# Mutating a minibinder against lysozyme

Lysozyme target: MSNKTKISVVLLAASAAFFVAVKKDEGYTAKPVIPVKGDVPTQGHGSTVKPNGVPVKMNDPPISRDTADKWLRNDVSKLEVTYKNLLKGVKLSQTEYDIFLDFSYQYGMRAFSNSSILRNLKAGQYKQACVSLLKYKYVAKRDCSIRSNGCFGVWTRQLDRYNKCMGVQ

Starting binder, 67 residues: QKDDKPILAYPPEVQDRILRRQHRRAFRLLDEKGVPNEESREVIDEAFAYVFAGDYDAYYALLRRYE

This is the structural model for those sequences.
């Protein structure tokens, strides 16, 4: 199947490429950490809740990379339920599925639901959906495309999403 | 890595990890609680002004209002 072939999202799931990108961004912590003062315990690839529904605690034992991967896959599978429902009737390539899932993972399903990205996808305007990713370049009203604003990674990730999106049109 | 200072005081890679992680987390919380989109944007803007100031007590206190 061509990487540009669009199929019903019912037949898709987050691919290995999606998880590689998320793990690169999240890093790995074997032991629980509190990422910032006052935050909740976090372990593995950014997980705060175990697959069994129990929150991570600071006195929990270290986890392996394999366990961290399973926890991340569980976290993502829960998000995919809502994500696919929002995309009912939309056809995507695997690349597009991964890109907009990655966007929703970062910005939330509500932001995706209300986005011009989703509206353009439902209208069959796939290039315009890709262009819409570039709007998300601000944190606390700081333009992240400006290196000195301390959020350049936000911009480079959006540009990467855009380039990959356009690459399958 | 320590996260008890203003975000601009960290190396760029650490800045990015803190922002990406906390940004996603704040959005997820507000999404799970059904906060209207406009209110969510305002809360996120305020919360991250605190992150840039290194006032993580205020940041987390703001988010706790939605927990």
């Amino acid at each position: 199947m061509s990487n540009k072939t669009k199929i019903s999202v019912v037949l898709l799931a987050a691919s290995a490429a999606f998880f590689v990108a998320v793990k690169k961004d999240e890093g790995y912590t074997a032991k629980p950490v509190i990422p910032v003062k006052g935050d909740v315990p976090t372990q593995g690839h950014g997980s705060t809740v175990k697959p069994n529904g129990v929150p991570v605690k600071m006195n929990d034992p270290p986890i392996s990379r394999d366990t961290a991967d399973k926890w991340l896959r569980n976290d993502v599978s829960k998000l995919e339920v809502t994500y696919k429902n929002l995309l009912k009737g939309v056809k995507l390539s695997q690349t597009e599925y991964d890109i907009f899932l990655d966007f929703s993972y970062q910005y939330g399903m509500r932001a995706f639901s209300n986005s011009s990205i989703l509206r353009n996808l439902k209208a069959g305007q796939y290039k315009q959906a890709c262009v819409s990713l570039l709007k998300y370049k601000y944190v606390a009203k700081r333009d992240c495309s400006i290196r000195s604003n301390g959020c350049f990674g936000v911009w480079t990730r959006q540009l990467d999403r855009y380039n990959k999106c356009m690459g399958v049109q | 890595q320590k996260d008890d200072k203003p975000i601009l005081a960290y190396p760029p890679e650490v800045q990015d990890r803190i922002l990406r992680r906390q940004h996603r987390r704040a959005f997820r919380l507000l999404d799970e609680k059904g906060v209207p989109n406009e209110e969510s944007r305002e809360v996120i803007d305020e919360a991250f002004a605190y992150v840039f100031a290194g006032d993580y007590d205020a940041y987390y206190a703001l988010l706790r209002r939605y927990e």

The binder has three helices. Helix 1 presents several arginines to the target's acidic Asp25, Glu26 and Asp39, and runs alongside target residues Tyr105 to Arg110. Helix 2 faces the target's Asn114 and its loops around Val139 and Gly150, while helix 3 meets the target loop from Val36 to Asp39.

All structures and effects here come from comparing computed models, and none was measured. Each mutant is compared with the parent, meaning the best design so far.

## Y60F

Tyr60, in binder helix 3, rests against the target's Gly38 and Asp39. For the Y60F mutant, predicted affinity rises relative to the parent, and the mutation is kept.

Phe60 retains those contacts and adds target Val36, while binder Arg28 gains a hydrogen bond to the backbone of target Tyr105. Without its hydroxyl, the ring probably suits the nonpolar valine better.

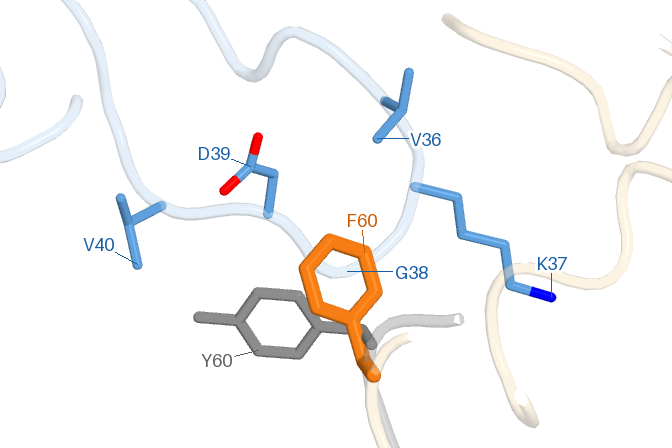
Y60F beside target residues Val36 to Val40, with the old side chain gray, the new one orange and the target blue. Only one of the repeated predictions is pictured each time, with dashes for its possible hydrogen bonds; the text counts only contacts that most of the models share.

## D16A and F48I

Consider D16A with F48I. In the binder, Asp16 of helix 1 forms a salt bridge with target Arg157, and Phe48 of helix 2 touches target Val139. Predicted affinity is greatly lowered from the parent's.

Ile48 reaches target Val139 and Ala140, but Ala16 makes no lasting contact, and binder Arg20 loses its bridge to target Glu26. Lost charge pairing may be responsible, though neither mutation is tested alone.

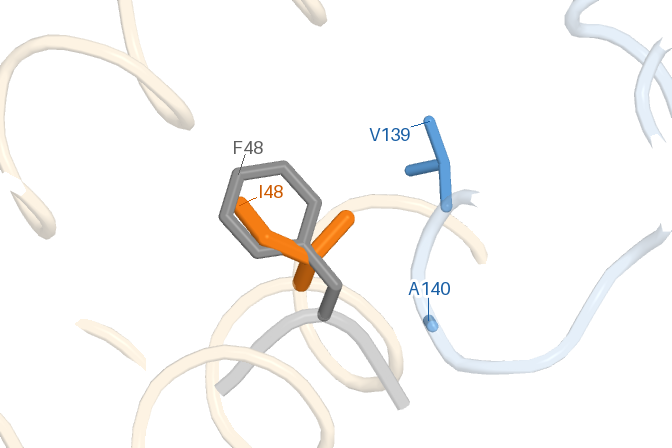
F48I beside target Val139 and Ala140.

## N37Y

Asn37, in binder helix 2, only grazes the target's Arg110 and Asn114. After N37Y, the binder is predicted to hold on more tightly than the parent does, and it becomes the new parent.

Tyr37 lies against target Arg110, Ala111 and Asn114. Its ring likely covers a helical surface that the short amide could hardly reach.

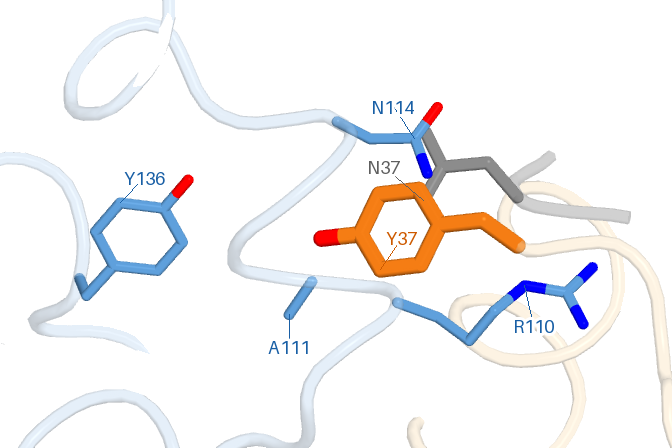
N37Y with target Arg110, Ala111, Asn114 and Tyr136.

## K2Q

The binder is altered by K2Q, at an N-terminal loop residue with no stable target contact. Its modelled grip stays as it was, so the parent stands.

Gln2 merely brushes target Ile34, Val36 and Lys37, apparently too lightly to matter.

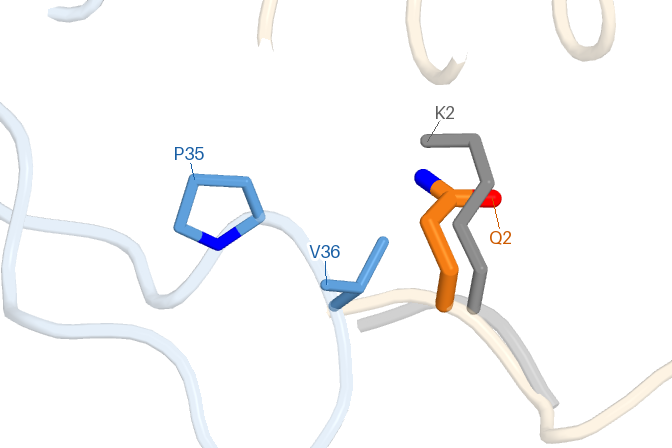
K2Q near target Pro35 and Val36.

## D4S

Asp4, in the same binder loop, forms a salt bridge with target Lys37. Predicted binding after D4S is essentially unchanged, and the parent is retained.

Ser4 gives up that contact. A charge pair on a flexible tail may be worth little because water competes for both partners.

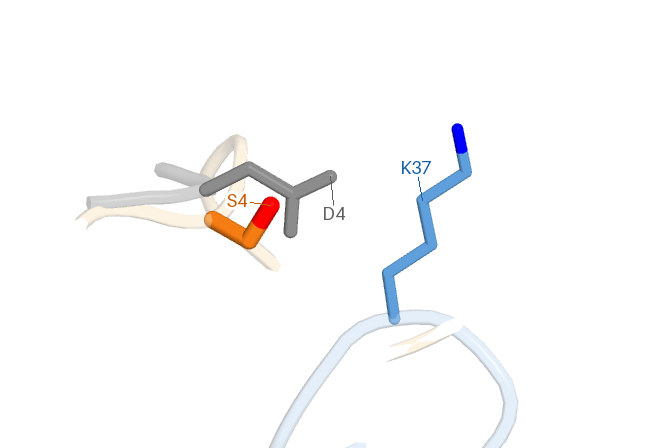
D4S near target Lys37.

## L8A

Binder loop residue Leu8 skims the target's Arg142 and Ser148 to Gly150. Next to the parent, the L8A mutant is predicted to bind about equally well, and it is set aside.

Ala8 has no persistent contact, suggesting that the leucine contributes little at this edge.

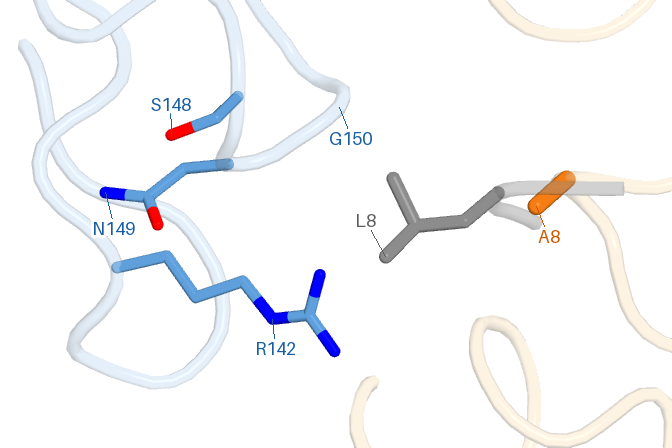
L8A with target Arg142, Ser148, Asn149 and Gly150.

## V35E

Val35, in the loop between binder helices 1 and 2, hydrogen-bonds through its backbone to target Arg110. For the V35E mutant, computed affinity falls far below the parent's.

Glu35 scarcely meets Arg110 despite their opposite charges. The hydrogen bond disappears, as does binder Tyr37's contact with that arginine. Valine probably holds the loop in a shape that supports both.

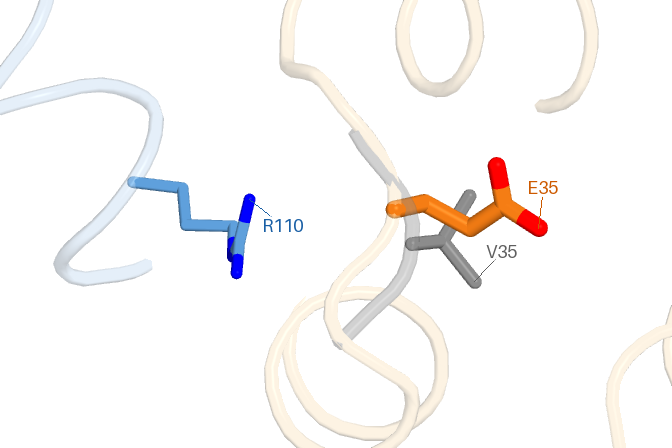
V35E beside target Arg110.

## F52A

Consider F52A, in binder helix 2, where Phe52 nestles among the target's Val139, Ala140, Arg142 and Gly150. Relative to the parent, predicted affinity is sharply lowered.

Ala52 keeps none of these contacts. A methyl group seems too small to span the two target loops.

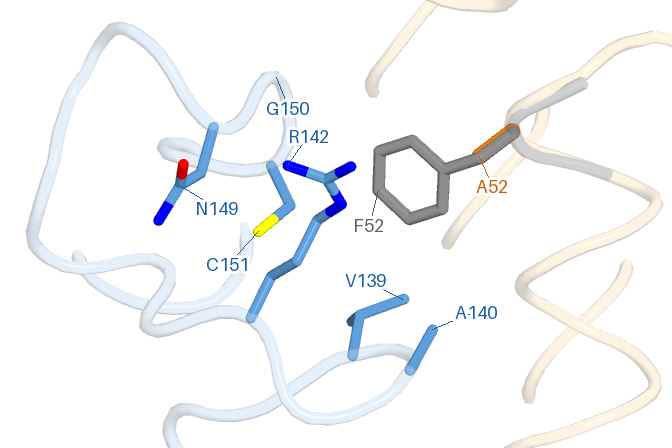
F52A amid target Val139, Ala140, Arg142 and Asn149 to Cys151.

## I18Q

Ile18, in binder helix 1, leans on target Val36. After I18Q, the binder is expected to hold on more loosely than the parent does.

Gln18 still touches that valine, but a polar amide is likely a poorer partner for it than a branched hydrocarbon.

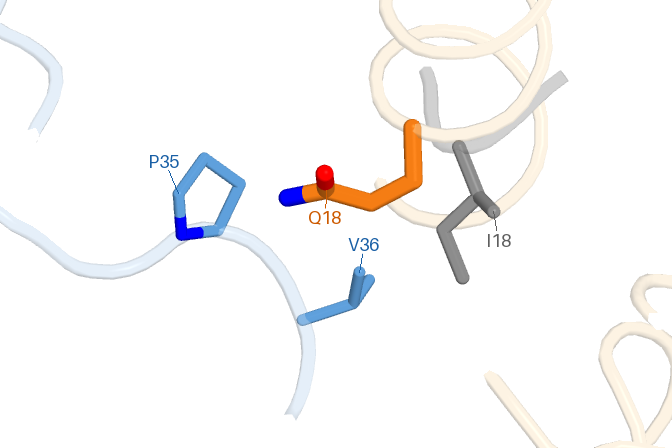
I18Q beside target Pro35 and Val36.

## R20W

The binder is altered by R20W in helix 1. Arg20 forms a salt bridge with target Glu26 and hydrogen bonds with target Asp25 and Gln106, but sits near the target's positive Arg157. The predicted grip remains about the same, and the parent stays.

Trp20 lies against all of these and target Tyr105, and hydrogen-bonds to Glu26. Broader packing and relief of repulsion may offset the lost bridge.

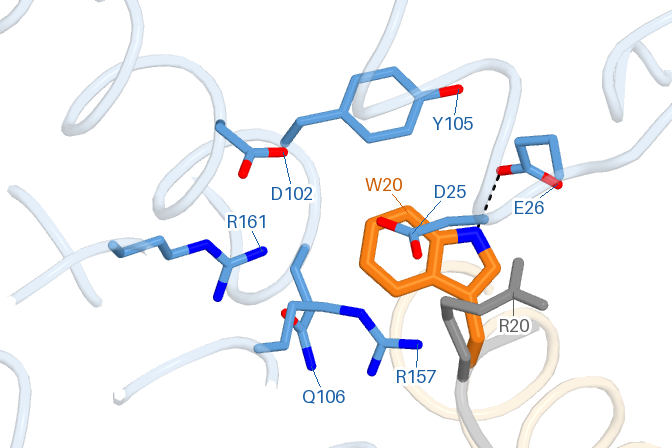
R20W with target residues including Asp25, Glu26, Tyr105, Gln106 and Arg157.

## Y37W

Binder Tyr37 covers the target's Arg110, Ala111 and Asn114. Modelled binding after Y37W is about unchanged, so tyrosine is retained.

Trp37 meets the same residues, which suggests that either aromatic ring supplies enough surface.

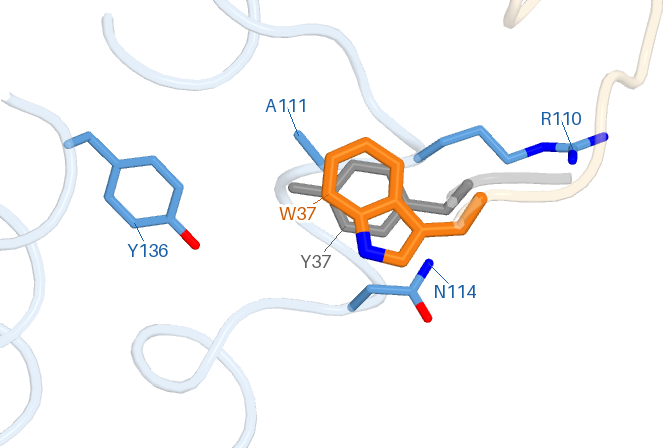
Y37W with target Arg110, Ala111, Asn114 and Tyr136.

## D3Y and F48M

Asp3, in the binder's N-terminal loop, has no regular target partner, while binder Phe48 touches target Val139. Next to the parent, the mutant with D3Y and F48M is predicted to bind better, and both mutations are carried forward.

The backbone of Tyr3 hydrogen-bonds to the backbones of target Pro35 and Lys37, and Met48 reaches target Ala140 as well as Val139. An anchored tail, a more adaptable side chain at 48, or both could explain the gain.

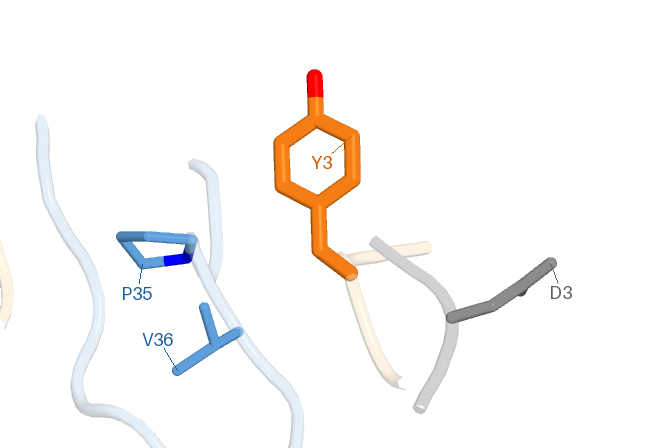
D3Y near target Pro35 and Val36, with the old binder laid onto the new pose.

## L8K and F52M

Binder Leu8 lightly touches target Ser148 to Gly150, and binder Phe52 contacts target Val139, Ala140, Arg142, Gly150 and Cys151. With L8K and F52M, predicted affinity stays level with the parent's, and neither is kept.

Lys8 just grazes target Gly150, while Met52 holds on to target Val139 and Arg142. Methionine may preserve enough of the nonpolar bulk that alanine lacks, although the pairing obscures individual effects.

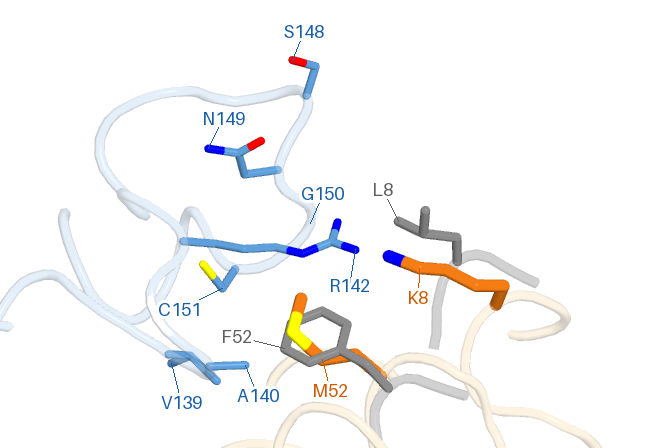
F52M and L8K with target Val139, Ala140, Arg142 and Ser148 to Cys151.

## Y3M

Consider Y3M, where the binder's backbone pairs with target Pro35 and Lys37. Computed affinity is neither clearly raised nor lowered, so the parent remains.

Met3 has no sustained contact. Those backbone bonds thus appear dispensable, which leaves open whether the earlier gain came from Met48 or from removing Asp3.

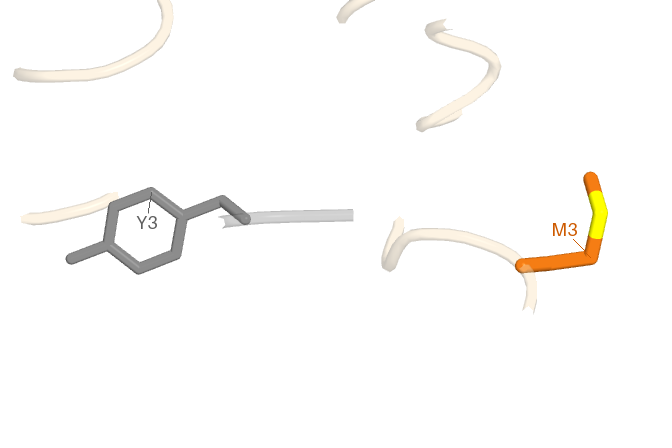
Y3M, with the old binder laid onto the new pose and no target residue close enough to draw.

## D4S alongside Tyr3

In the current parent, binder Asp4 rests against target Lys37. After D4S, the binder is predicted to hold on about as tightly, and the mutation is left out.

Ser4 makes only glancing contact with the lysine, again suggesting a minor role for this position.

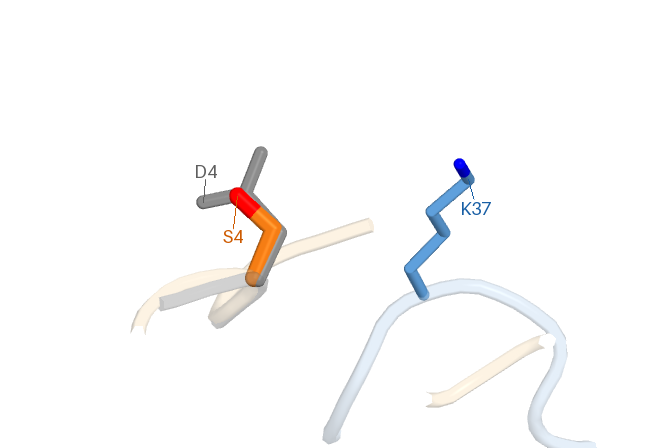
D4S beside target Lys37.

## Q15R

The binder is altered by Q15R in helix 1, where Gln15 touches target Gly150. Its expected grip is much as before, and the parent stands.

Arg15 touches the same glycine, and its charge apparently finds no partner.

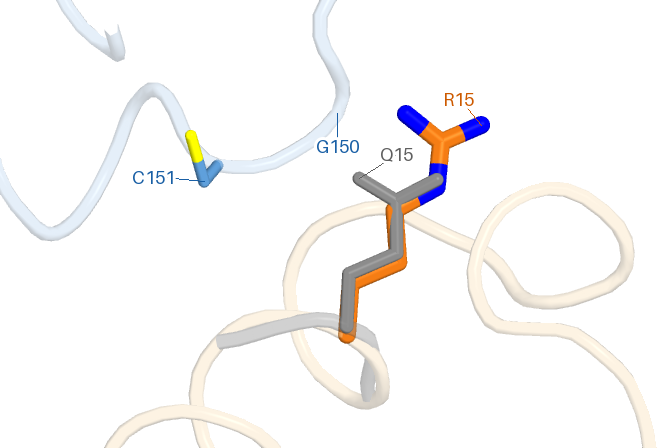
Q15R near target Gly150 and Cys151.

## R20E and F52W

Binder Arg20 pairs with target Glu26 close to target Arg157, and binder Phe52 spans the target's Val139 and Gly150 loops. Predicted binding after R20E and F52W is reduced relative to the parent.

Glu20 forms a salt bridge with Arg157, but binder Asp16 loses its own, and position 20 leaves target Asp25 and Glu26. Trp52 hydrogen-bonds to the backbone of target Asn149 yet keeps only Arg142 of its former packing partners. Either the reshuffled charges or the larger ring could be at fault.

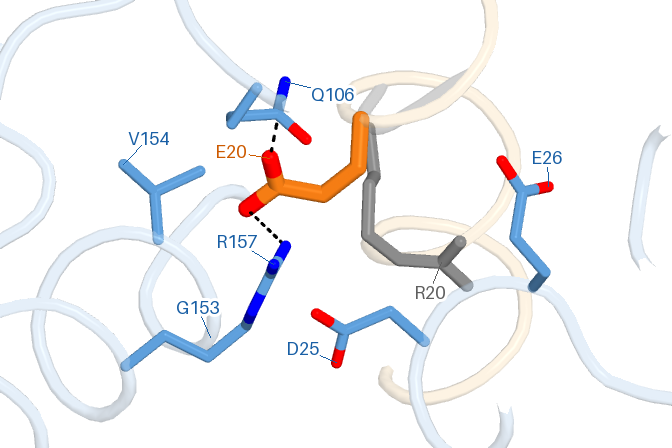
R20E with target Asp25, Glu26, Gln106, Gly153, Val154 and Arg157.

## Q22Y and M48I

Gln22, in binder helix 1, touches target Val36 and hydrogen-bonds to target Asp39, while binder Met48 covers target Val139 and Ala140. Next to the parent, the mutant with Q22Y and M48I is predicted to bind worse.

Both new residues keep those contacts, but binder Tyr3 and Asp4 lose interactions with target Lys37, and binder Ile18 leaves target Val36. Tyrosine may crowd this loop, or the branched isoleucine may suit helix 2 poorly; the two cannot be separated here.

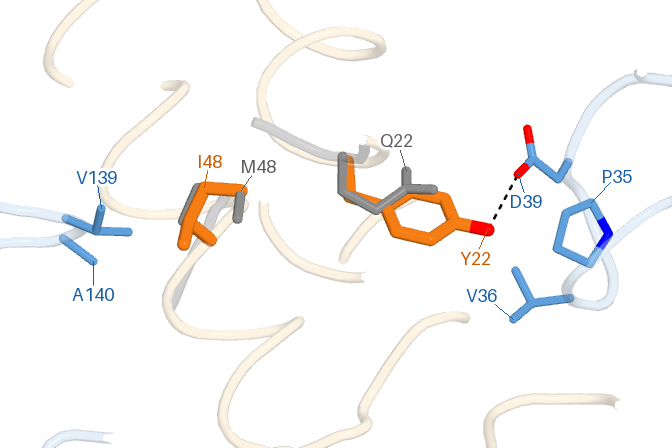
Q22Y and M48I with target Pro35, Val36, Asp39, Val139 and Ala140.

## D45E

Asp45, in binder helix 2, forms a salt bridge with target Lys141. For the D45E mutant, predicted affinity stays level, and the parent is retained.

Glu45 lies against target Ala140 and Lys141 without the bridge, while binder Met48 leaves Ala140. These changes may roughly cancel.

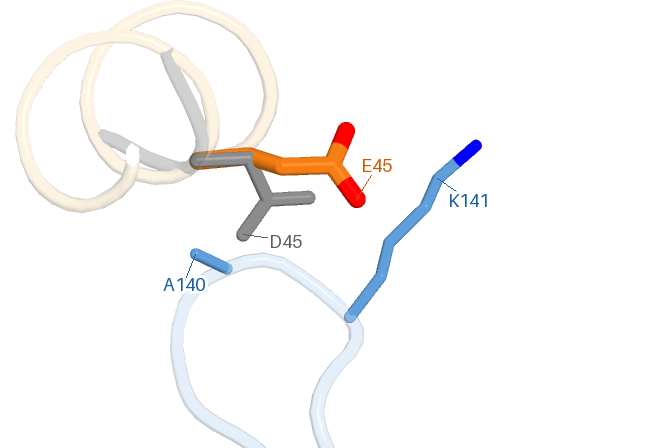
D45E beside target Ala140 and Lys141.

## What this target wants from a binder

The best design in the series carries D3Y, N37Y, F48M and Y60F. It is predicted to bind far better than the start, and its interface is modelled with confidence.

Final sequence: QKYDKPILAYPPEVQDRILRRQHRRAFRLLDEKGVPYEESREVIDEAMAYVFAGDYDAYFALLRRYE

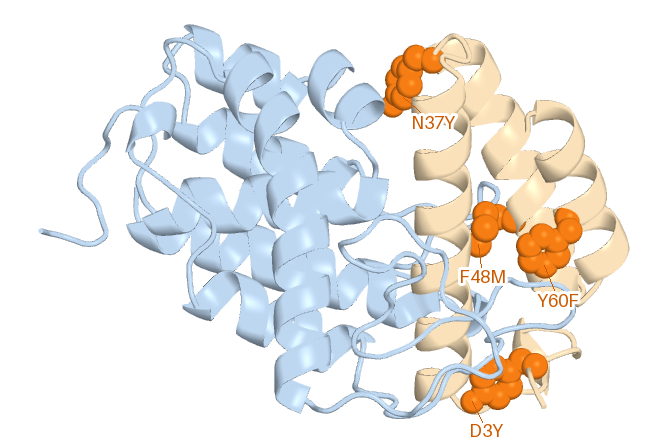
The whole final complex, with the target pale blue, the binder pale orange and side chains that differ from the start as orange spheres.

The predictions favor nonpolar packing around a charged center. On the binder, that means phenylalanine over tyrosine at 60 and isoleucine over glutamine at 18, both facing target Val36, and tyrosine or tryptophan at 37 against the target's Arg110 helix. Position 52 needs hydrophobic bulk, with methionine tolerated in place of phenylalanine in a double mutant. Methionine at 48 accompanies a gain and isoleucine accompanies losses, always alongside another mutation.

At the center, the favored design pairs binder Asp16 with target Arg157, and binder Arg20, Arg21 and Arg24 with target Glu26, though tryptophan also serves at 20. Binder Val35 is worth keeping, probably for the backbone geometry it supports. The substitutions tried at binder positions 2, 4, 8, 15 and 45 make little predicted difference.

The models argue most strongly against alanine at 52, glutamate at 35 and D16A combined with F48I. They also disfavor R20E with F52W, and Q22Y with M48I, where new contacts come at the expense of existing ones.